Researcher: The target is a lipocalin-like domain-containing protein from Flavobacteriaceae.

Target sequence: MFPLWGLGGLLVSCNNDDNNSQNPIDLLPPMTTTGENTIGCLVNGEPFTDSGLMNNFYQFVNGEYFLAINMQRGFSNDFEDASISIRRIEVHEGETYILNNNSIQNDFTGGSAGYVFSNSIESGEFETNQNYFGSITFTRFDTQNQIMSGTFEFQAEEITTGEIINITNGRFDLTFTN

Starting minibinder: MRIRTKMFADVNGEVRFVTATVHEDDDEISVEVTDANGNELPIEEAEIDLKKGTVKIKIKDED

A model of the two together, with the target as the first chain:
């Protein structure tokens, strides 16, 4: 007789490989192009998805184009958010844009990305720059139906400590405003 | 409820990348806008639609 509790976990722990490994990519939204209003990525391998209140846009201001993609999760002082911007560039479907600018600067043409978190223990603010950067690709960019879809990835550096995060397997399928 | 979003605002004729934080608590809505350096910007006008998730903000000219 094998009472599971009586054998001690040491001898029967060999069953830990059946479906125990959760591929974190499987927790991310599917890569659709129909404007499902989904966005997600891995933050240092951990899944991060949007909680449903989005502000994404592609605007023409003073003769120039400005794009922003935002995602966030959490509340008040316990939150995560990420953002991607493309400044002064007309976006086209099928193109890839480099995210190598620091969003603190106001006078650049190009892309930037960042990640911010806060909780009861610590906080961090990470920005792309010339050493830690990435890209965003638009597999769909439809201004008539106001849908943008694609992928992204980047590294970013914490502005005070220099800690590096890796944002990987990013995907989005969003409606946007202008 | 809280929305924190990066967006572009027109500040003294210059487009700047800012952070808008919108709080809704019971029957009140408040908004705070900070620039990339953390400085709070005075708001002239804000249009917020929490159901659509849209935020439009106009910043006051220089005092």
């Amino acid at each position: 007789m094998f009472p599971l509790w009586g054998l001690g976990g040491l001898l029967v722990s060999c069953n830990n490989d059946d479906n125990n490994s959760q591929n974190p990519i499987d927790l991310l939204p599917p890569m659709t192009t129909t404007g499902e209003n989904t966005i997600g990525c891995l933050v240092n391998g951990e899944p991060f998805t949007d909680s449903g209140l989005m502000n994404n846009f592609y605007q023409f201001v003073n003769g120039e184009y400005f794009l922003a993609i935002n995602m966030q999760r959490g509340f008040s002082n316990d939150f995560e958010d990420a953002s991607i911007s493309i400044r002064r560039i007309e976006v086209h479907e099928g193109e890839t844009y480099i995210l190598n600018n620091n969003s603190i600067q106001n006078d650049f043409t190009g892309g930037s990305a960042g990640y911010v978190f806060s909780n009861s223990i610590e906080s961090g603010e990470f920005e792309t720059n010339q050493n830690y950067f990435g890209s965003i690709t638009f597999t769909r960019f439809d201004t008539q139906n106001q849908i943008m879809s694609g992928t992204f990835e980047f590294q970013a550096e914490e502005i005070t400590t220099g800690e590096i995060i890796n944002i990987t397997n990013g995907r989005f399928d969003l409606t946007f405003t202008n | 409820m809280r929305i924190r979003t990066k967006m572009f605002a027109d500040v003294n004729g210059e487009v700047r990348f800012v952070t808008a934080t919108v709080h809704e608590d019971d029957d009140e809505i408040s908004v705070e806008v900070t620039d990339a350096n953390g400085n709070e910007l005075p708001i002239e006008e804000a249009e917020i639609d929490l159901k659509k998730g849209t935020v439009k903000i106009k910043i006051k000219d220089e005092d």

Modeller: All structures and binding effects here are predicted rather than measured, and may be mistaken.

Researcher: What happens with binder Gly13 to Leu and Lys52 to Tyr?

Modeller: Predicted binding is weaker. Both are loop residues, Gly13 grazing target Asn62 and Lys52 grazing target Met54. The mutant cannot be placed reliably on the target. Added bulk or the loss of glycine's flexibility may be responsible, but neither substitution can be singled out.

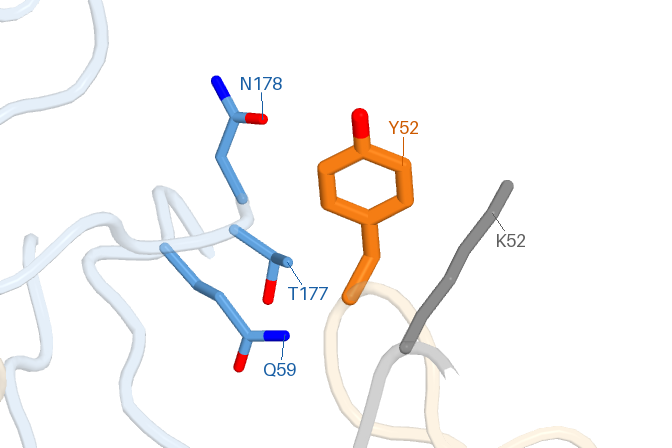
Lys52 to Tyr, laid onto the earlier pose near target Gln59, Thr177 and Asn178, with the old side chain gray, the new one orange and target residues blue. Dashes in these pictures mark polar contacts in a single prediction; some don't hold up in repeat predictions, and the text doesn't count them.

Researcher: And Phe8 to Tyr with Gly13 to Asn?

Modeller: The calculation disfavors this pair. Phe8, in the binder's first strand, lies against target Phe57, Phe66, Ser85 and Arg87. A hydroxyl may suit that partly aromatic patch poorly, though the loop glycine changes too, and there is no dependable pose to inspect.

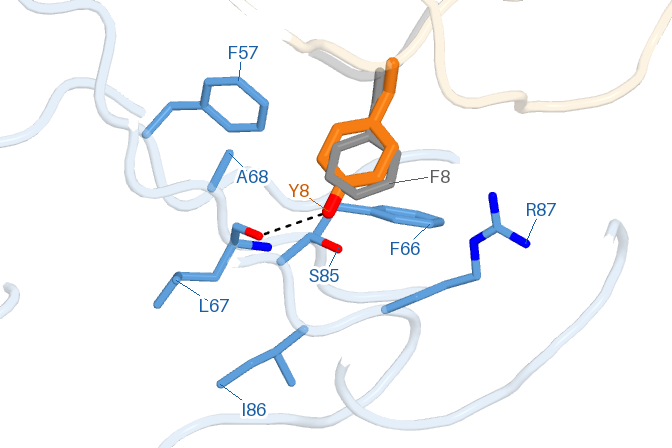
Phe8 to Tyr, with target residues including Phe57, Phe66, Ser85 and Arg87.

Researcher: What does His23 to Arg do?

Modeller: Computed binding goes down. His23, in the binder's second strand, has no lasting contact with the target, and the mutant's placement is uncertain, so the contacts offer no explanation.

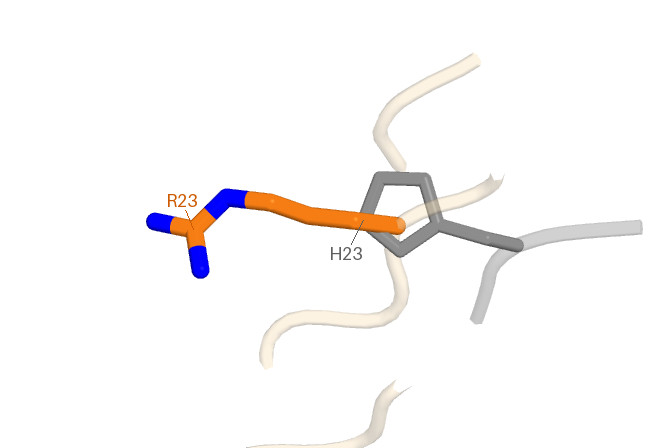
His23 to Arg, with no target residue near enough to draw.

Researcher: How about Met7 to Val and Val15 to Glu?

Modeller: They are predicted to impair binding. Met7 in the first strand rests on target Phe57, and Val15 in the second on target Val61 and Phe66. The mutant has no well-defined pose. Either change could cost hydrophobic packing, since valine has less reach than methionine and glutamate brings a charge to a nonpolar surface.

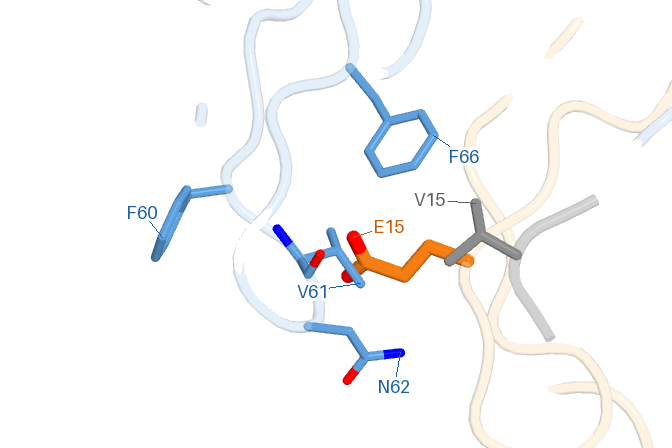
Val15 to Glu, laid onto the earlier pose beside target Phe60, Val61, Asn62 and Phe66.

Researcher: What about Arg2 to Ile with Glu14 to Ala?

Modeller: Predicted binding is about the same, so the starting design stays. In the first strand, Arg2 leans on target Phe79, whereas Ile2 only brushes target Gln72. Position 14, in the second strand, makes no consistent contact as either residue.

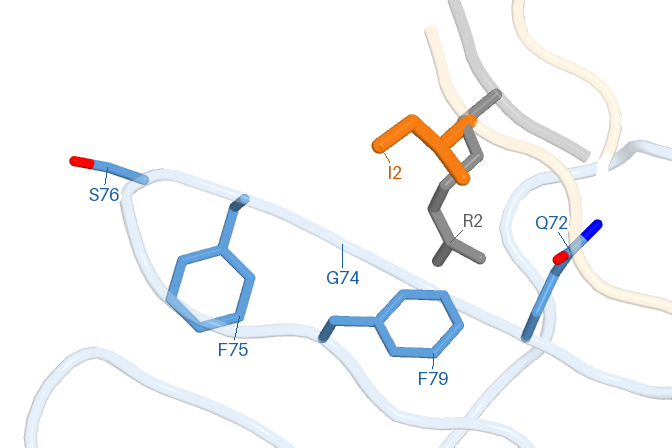
Arg2 to Ile, with target Gln72, Gly74, Phe75, Ser76 and Phe79.

Researcher: And Asp10 to Met?

Modeller: Predicted binding is far stronger, and this becomes the best design so far. Asp10, in the first strand, has no stable target contact. Met10 lightly touches target Val61 and Asn62, and binder Arg16 now packs against target Asn106. Replacing a charge with a flexible, nonpolar side chain beside a hydrophobic patch may help, although such modest contacts hardly explain the size of the gain.

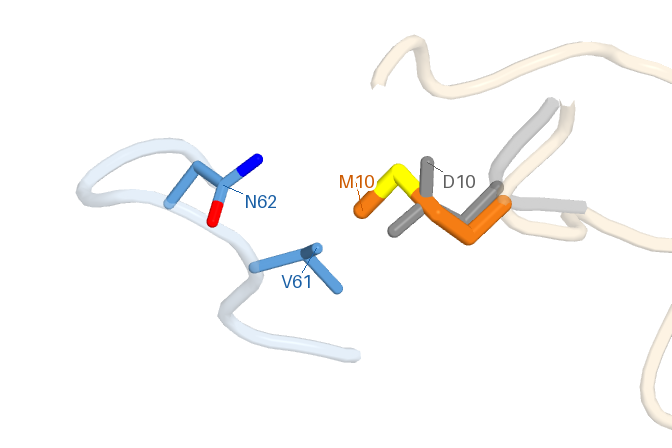
Asp10 to Met, beside target Val61 and Asn62.

Researcher: With Met10 carried forward, what does Lys6 to Arg do?

Modeller: Computed binding goes down sharply. Lys6, in the first strand, makes a backbone hydrogen bond to target Asn70 and sits against target Ser83. Arg6 keeps both, adding a hydrogen bond to target Ser103 and salt bridges to target Glu125 and Glu127. These contacts do not explain the loss. In general, new polar pairs must repay the cost of shedding water, so more need not be better.

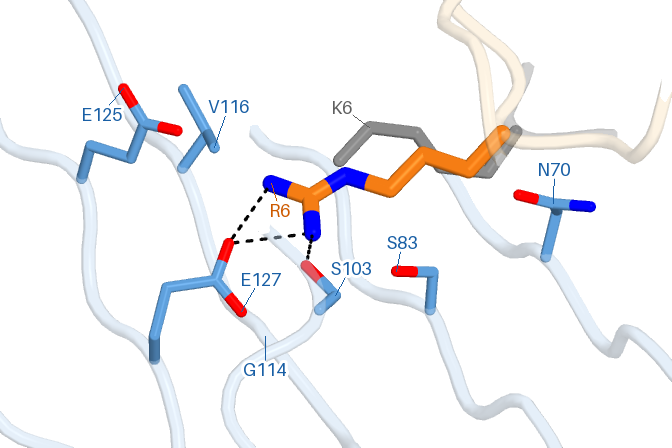
Lys6 to Arg, with target residues including Asn70, Ser83, Ser103, Glu125 and Glu127.

Researcher: What about His23 to Arg together with Thr54 to Ser?

Modeller: This mutant is far inferior by the score. Binder position 23 has no steady partner before or after. Thr54, in the fifth strand, skims target Met54 and Asn55, while Ser54 skims target Asn55 and Thr177. Binder Thr5 gains a hydrogen bond to that same Asn55. Losing threonine's methyl group may matter, but the two substitutions are not separated here.

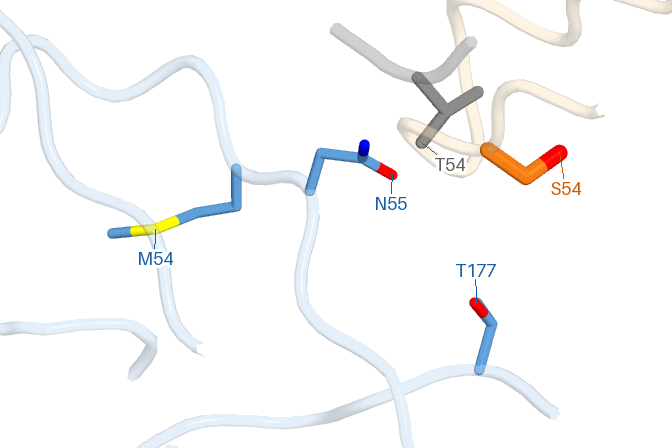
Binder Thr54 to Ser, with target Met54, Asn55 and Thr177.

Researcher: And Phe8 to Leu with Val15 to Phe?

Modeller: The calculation strongly disfavors them. In the best design so far, Phe8 contacts target Phe66, Leu67, Ala68 and Arg87, and Val15 contacts target Val61 and Phe66. No reliable pose emerges for the mutant. Both positions meet Phe66, so removing a ring from one and adding it at the other may spoil the fit, even though both stay hydrophobic.

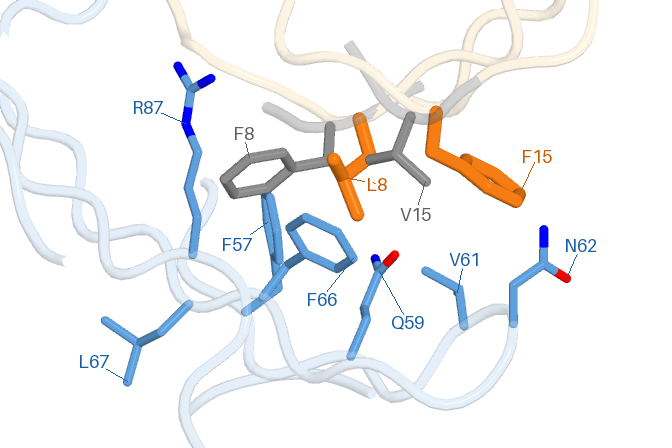
Phe8 to Leu and Val15 to Phe, with target residues including Phe57, Val61, Phe66 and Arg87.

Researcher: How does His23 to Arg fare alone on the Met10 design?

Modeller: Predicted binding is weaker. Arg23 just reaches target Ser76, where histidine has no regular contact, which does not account for the decline. The loss is smaller than with Ser54 also present, suggesting that the serine carries its own cost.

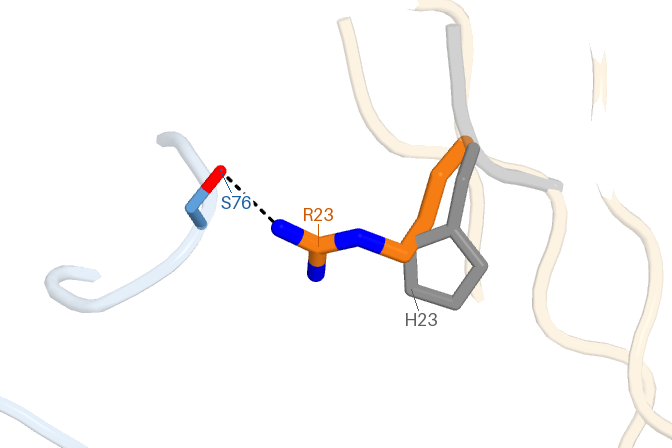
His23 to Arg, near target Ser76.

Researcher: What about Lys6 to Arg plus Thr54 to Ser?

Modeller: They are predicted to impair binding greatly. The binder shifts, and position 6 trades its backbone hydrogen bond and packing for faint contact with target Asn70 and Ser83. Ser54 only grazes target Met54, and binder Phe17 comes off target Arg87. The shift appears to loosen several parts of the interface at once.

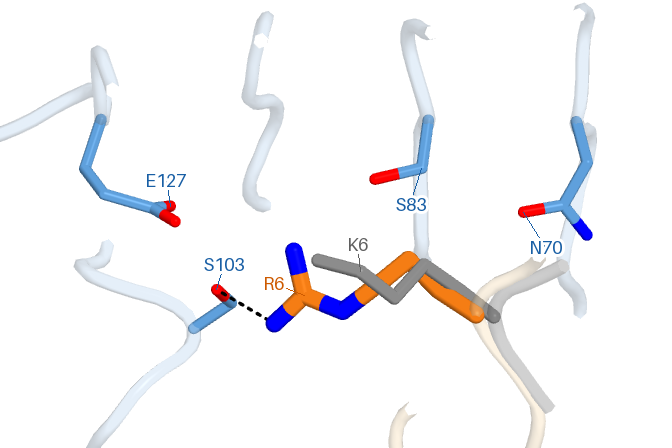
Lys6 to Arg, with target Asn70, Ser83, Ser103 and Glu127.

Researcher: And Lys6 to Arg plus Asn37 to Gln?

Modeller: Computed binding goes up, making this the best design so far. In a binder loop, Asn37 scarcely meets target Ile104, but the longer Gln37 hydrogen bonds to its backbone. Arg6 retains lysine's contacts and adds hydrogen bonds to target Ser83 and Ser103 and a salt bridge to target Glu127.

Elsewhere, binder Arg2 gains a salt bridge to target Asp81, while binder Arg4 leaves target Phe79. Binder Thr5 switches its hydrogen bond from target Asn70 to Asn55 and meets target Phe57. Since Arg6 alone is strongly disfavored, Gln37 makes the difference in its presence, perhaps by anchoring the loop. Whether Arg6 itself helps is unresolved.

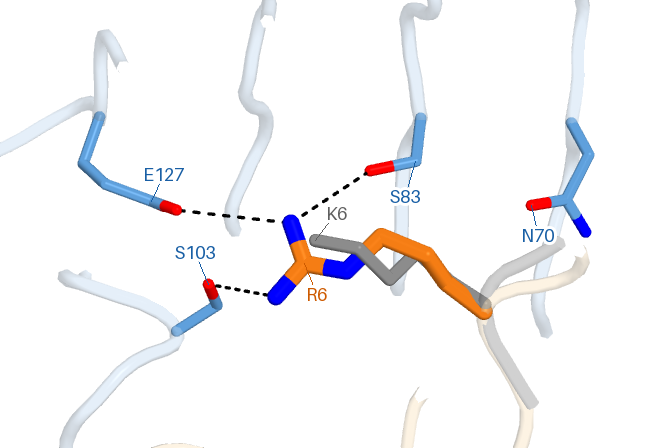
Lys6 to Arg, with target Asn70, Ser83, Ser103 and Glu127.

Researcher: Keeping Arg6, Met10 and Gln37, what do Arg2 to Ile and Arg4 to Asp do?

Modeller: Predicted binding is much weaker. Both first-strand arginines form salt bridges with target Asp81, and Arg2 also lies along target Phe75, Ser76 and Phe79. The mutant adopts a different pose, with Ile2 just touching Phe75 and Asp4 keeping only the backbone hydrogen bond to target Gln72. Losing both bridges and putting a negative charge near Asp81 is a plausible cause.

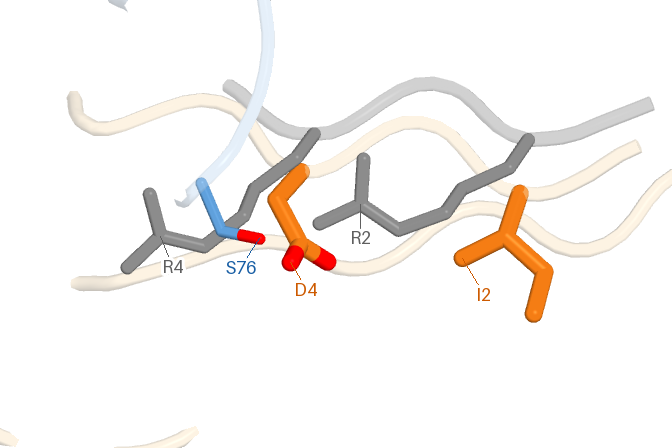
Arg4 to Asp and Arg2 to Ile, with the old binder laid onto the new pose near target Ser76.

Researcher: What does Thr54 to Ser do by itself?

Modeller: It is heavily disfavored by the calculation. Binder Thr54 now packs against target Met54, whereas serine only brushes target Met54 and Asn55. Binder Arg2 loses target Ser76 and Asp81, and binder Thr5 loses target Phe57. New hydrogen bonds, from Thr5 to target Asn70 and from the binder's Val55 backbone to Asn55, do not compensate. Threonine's branched side chain probably supplies packing and helps hold the strand's shape.

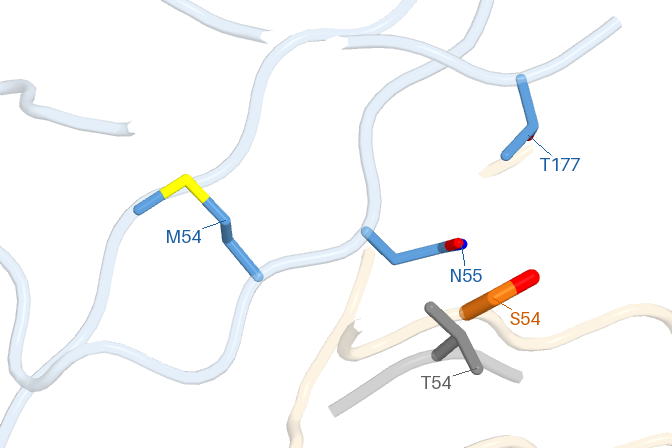
Binder Thr54 to Ser, beside target Met54, Asn55 and Thr177.

Researcher: How about Thr5 to Ala with Arg16 to Glu?

Modeller: Computed binding is essentially unchanged, and neither is kept. Ala5, in the first strand, still rests on target Asn55 but lacks threonine's hydrogen bond to it and its contact with target Phe57. Position 16, in the second strand, grazes target Asn106 either way. The backbones of binder Gly53 and Val55 gain hydrogen bonds to Asn55, while binder Lys52 loses its backbone bond with target Met54. These changes may roughly cancel.

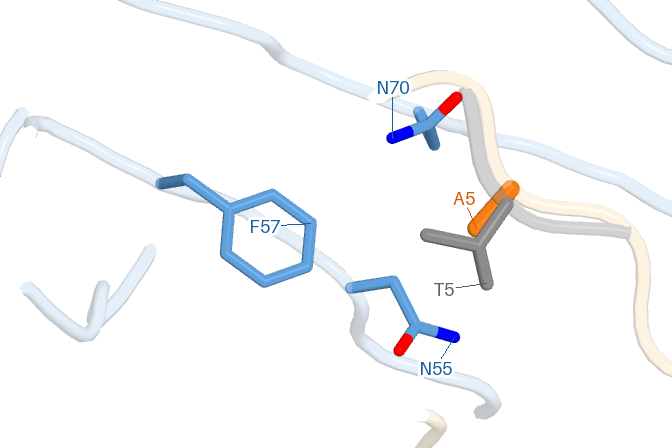
Thr5 to Ala, with target Asn55, Phe57 and Asn70.

Researcher: And Arg2 to Ile with Ala36 to Ile?

Modeller: That mutant is markedly inferior by the score. Loop position 36 contacts target Ile104 as either residue. Ile2 packs against target Ser76 and bonds to it backbone to backbone, but cannot form a salt bridge to target Asp81. As the pose shifts, binder Met1, Arg4 and Phe8 pick up target Phe75, Phe79 and Phe57, respectively. However, Arg4 loses its bond to target Gln72 and its packing on Asp81, and binder Thr5 loses its bond to target Asn55. Ile2 is tolerated alongside Ala14 in the starting design, so the cost may come from the bulkier Ile36 or from Arg2 mattering more here.

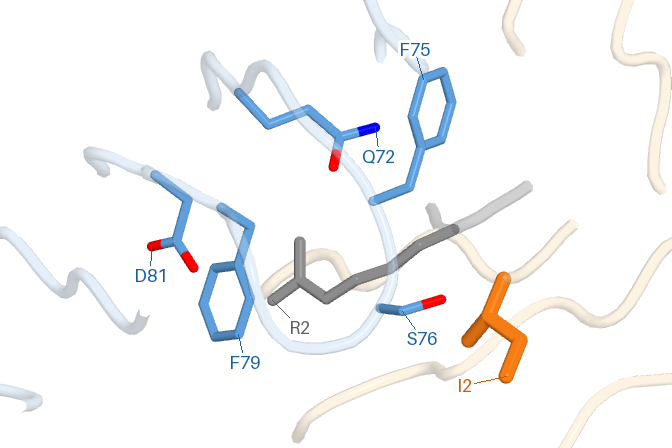
Arg2 to Ile, with target Gln72, Phe75, Ser76, Phe79 and Asp81.

Researcher: What about Arg16 to Glu alone?

Modeller: It is predicted to impair binding. Both residues make only glancing contact with target Asn106, but binder His23 loses a hydrogen bond to target Ser76, so the charge reversal may act indirectly. Ala5 seems to offset this cost when the two are combined.

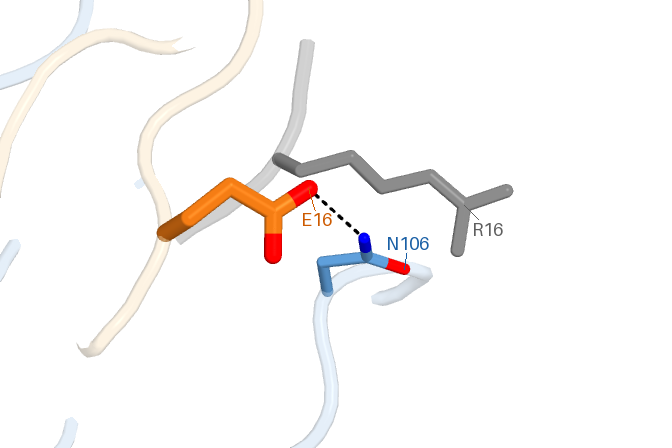
Arg16 to Glu, near target Asn106.

Researcher: And Lys56 to Arg?

Modeller: Computed binding goes down. This fifth-strand position has no persistent target contact in either form. Even so, binder Arg2 loses target Phe75 and its bridge to target Asp81, and binder Arg6 loses its hydrogen bond to target Ser83. Those losses may explain the result, though how the substitution causes them is unclear.

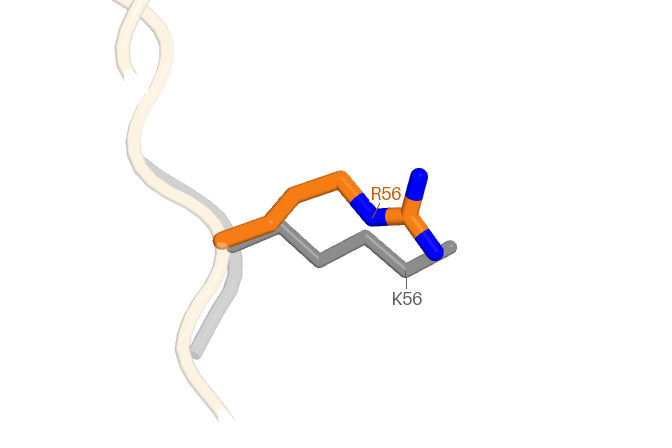
Lys56 to Arg, with no target residue near enough to draw.

Researcher: Which design comes out best overall?

Modeller: The one carrying Lys6 to Arg, Asp10 to Met and Asn37 to Gln. Its predicted binding is far stronger than the starting design's, and its interface is modelled with confidence.

Final sequence: MRIRTRMFAMVNGEVRFVTATVHEDDDEISVEVTDAQGNELPIEEAEIDLKKGTVKIKIKDED

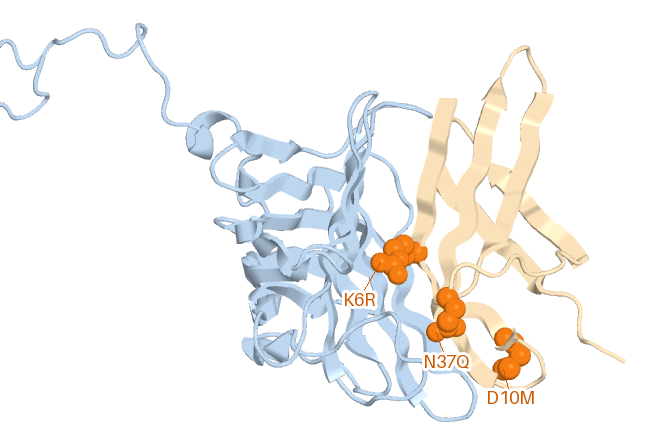
The final complex, with the target pale blue, the binder pale orange and side chains that differ from the start as orange spheres.

Researcher: What does this target want from a binder?

Modeller: The predictions favor an interface led by the binder's first strand. Arg2 and Arg4 supply positive charge to target Asp81, and the backbone at positions 4 and 6 bonds to target Gln72 and Asn70. Further along, they favor shaped hydrophobic packing: binder Met7 on target Phe57, aromatic Phe8 and compact Val15 around target Phe66, and Phe17 against target Ser85, Arg87 and Ser103.

Around that core, they favor methionine over aspartate at binder position 10, threonine at 54 against target Met54, and glutamine at 37 reaching the backbone of target Ile104. Arg6 is favored only in company with Gln37.

They argue against serine at binder position 54, arginine at 23 or 56, and glutamate alone at 16. Replacing Gly13, Phe8 or Val15, or making position 4 acidic, also looks unfavorable, though that evidence comes only from paired substitutions. Neither a conservative substitution nor an extra salt bridge guarantees stronger predicted binding to this target.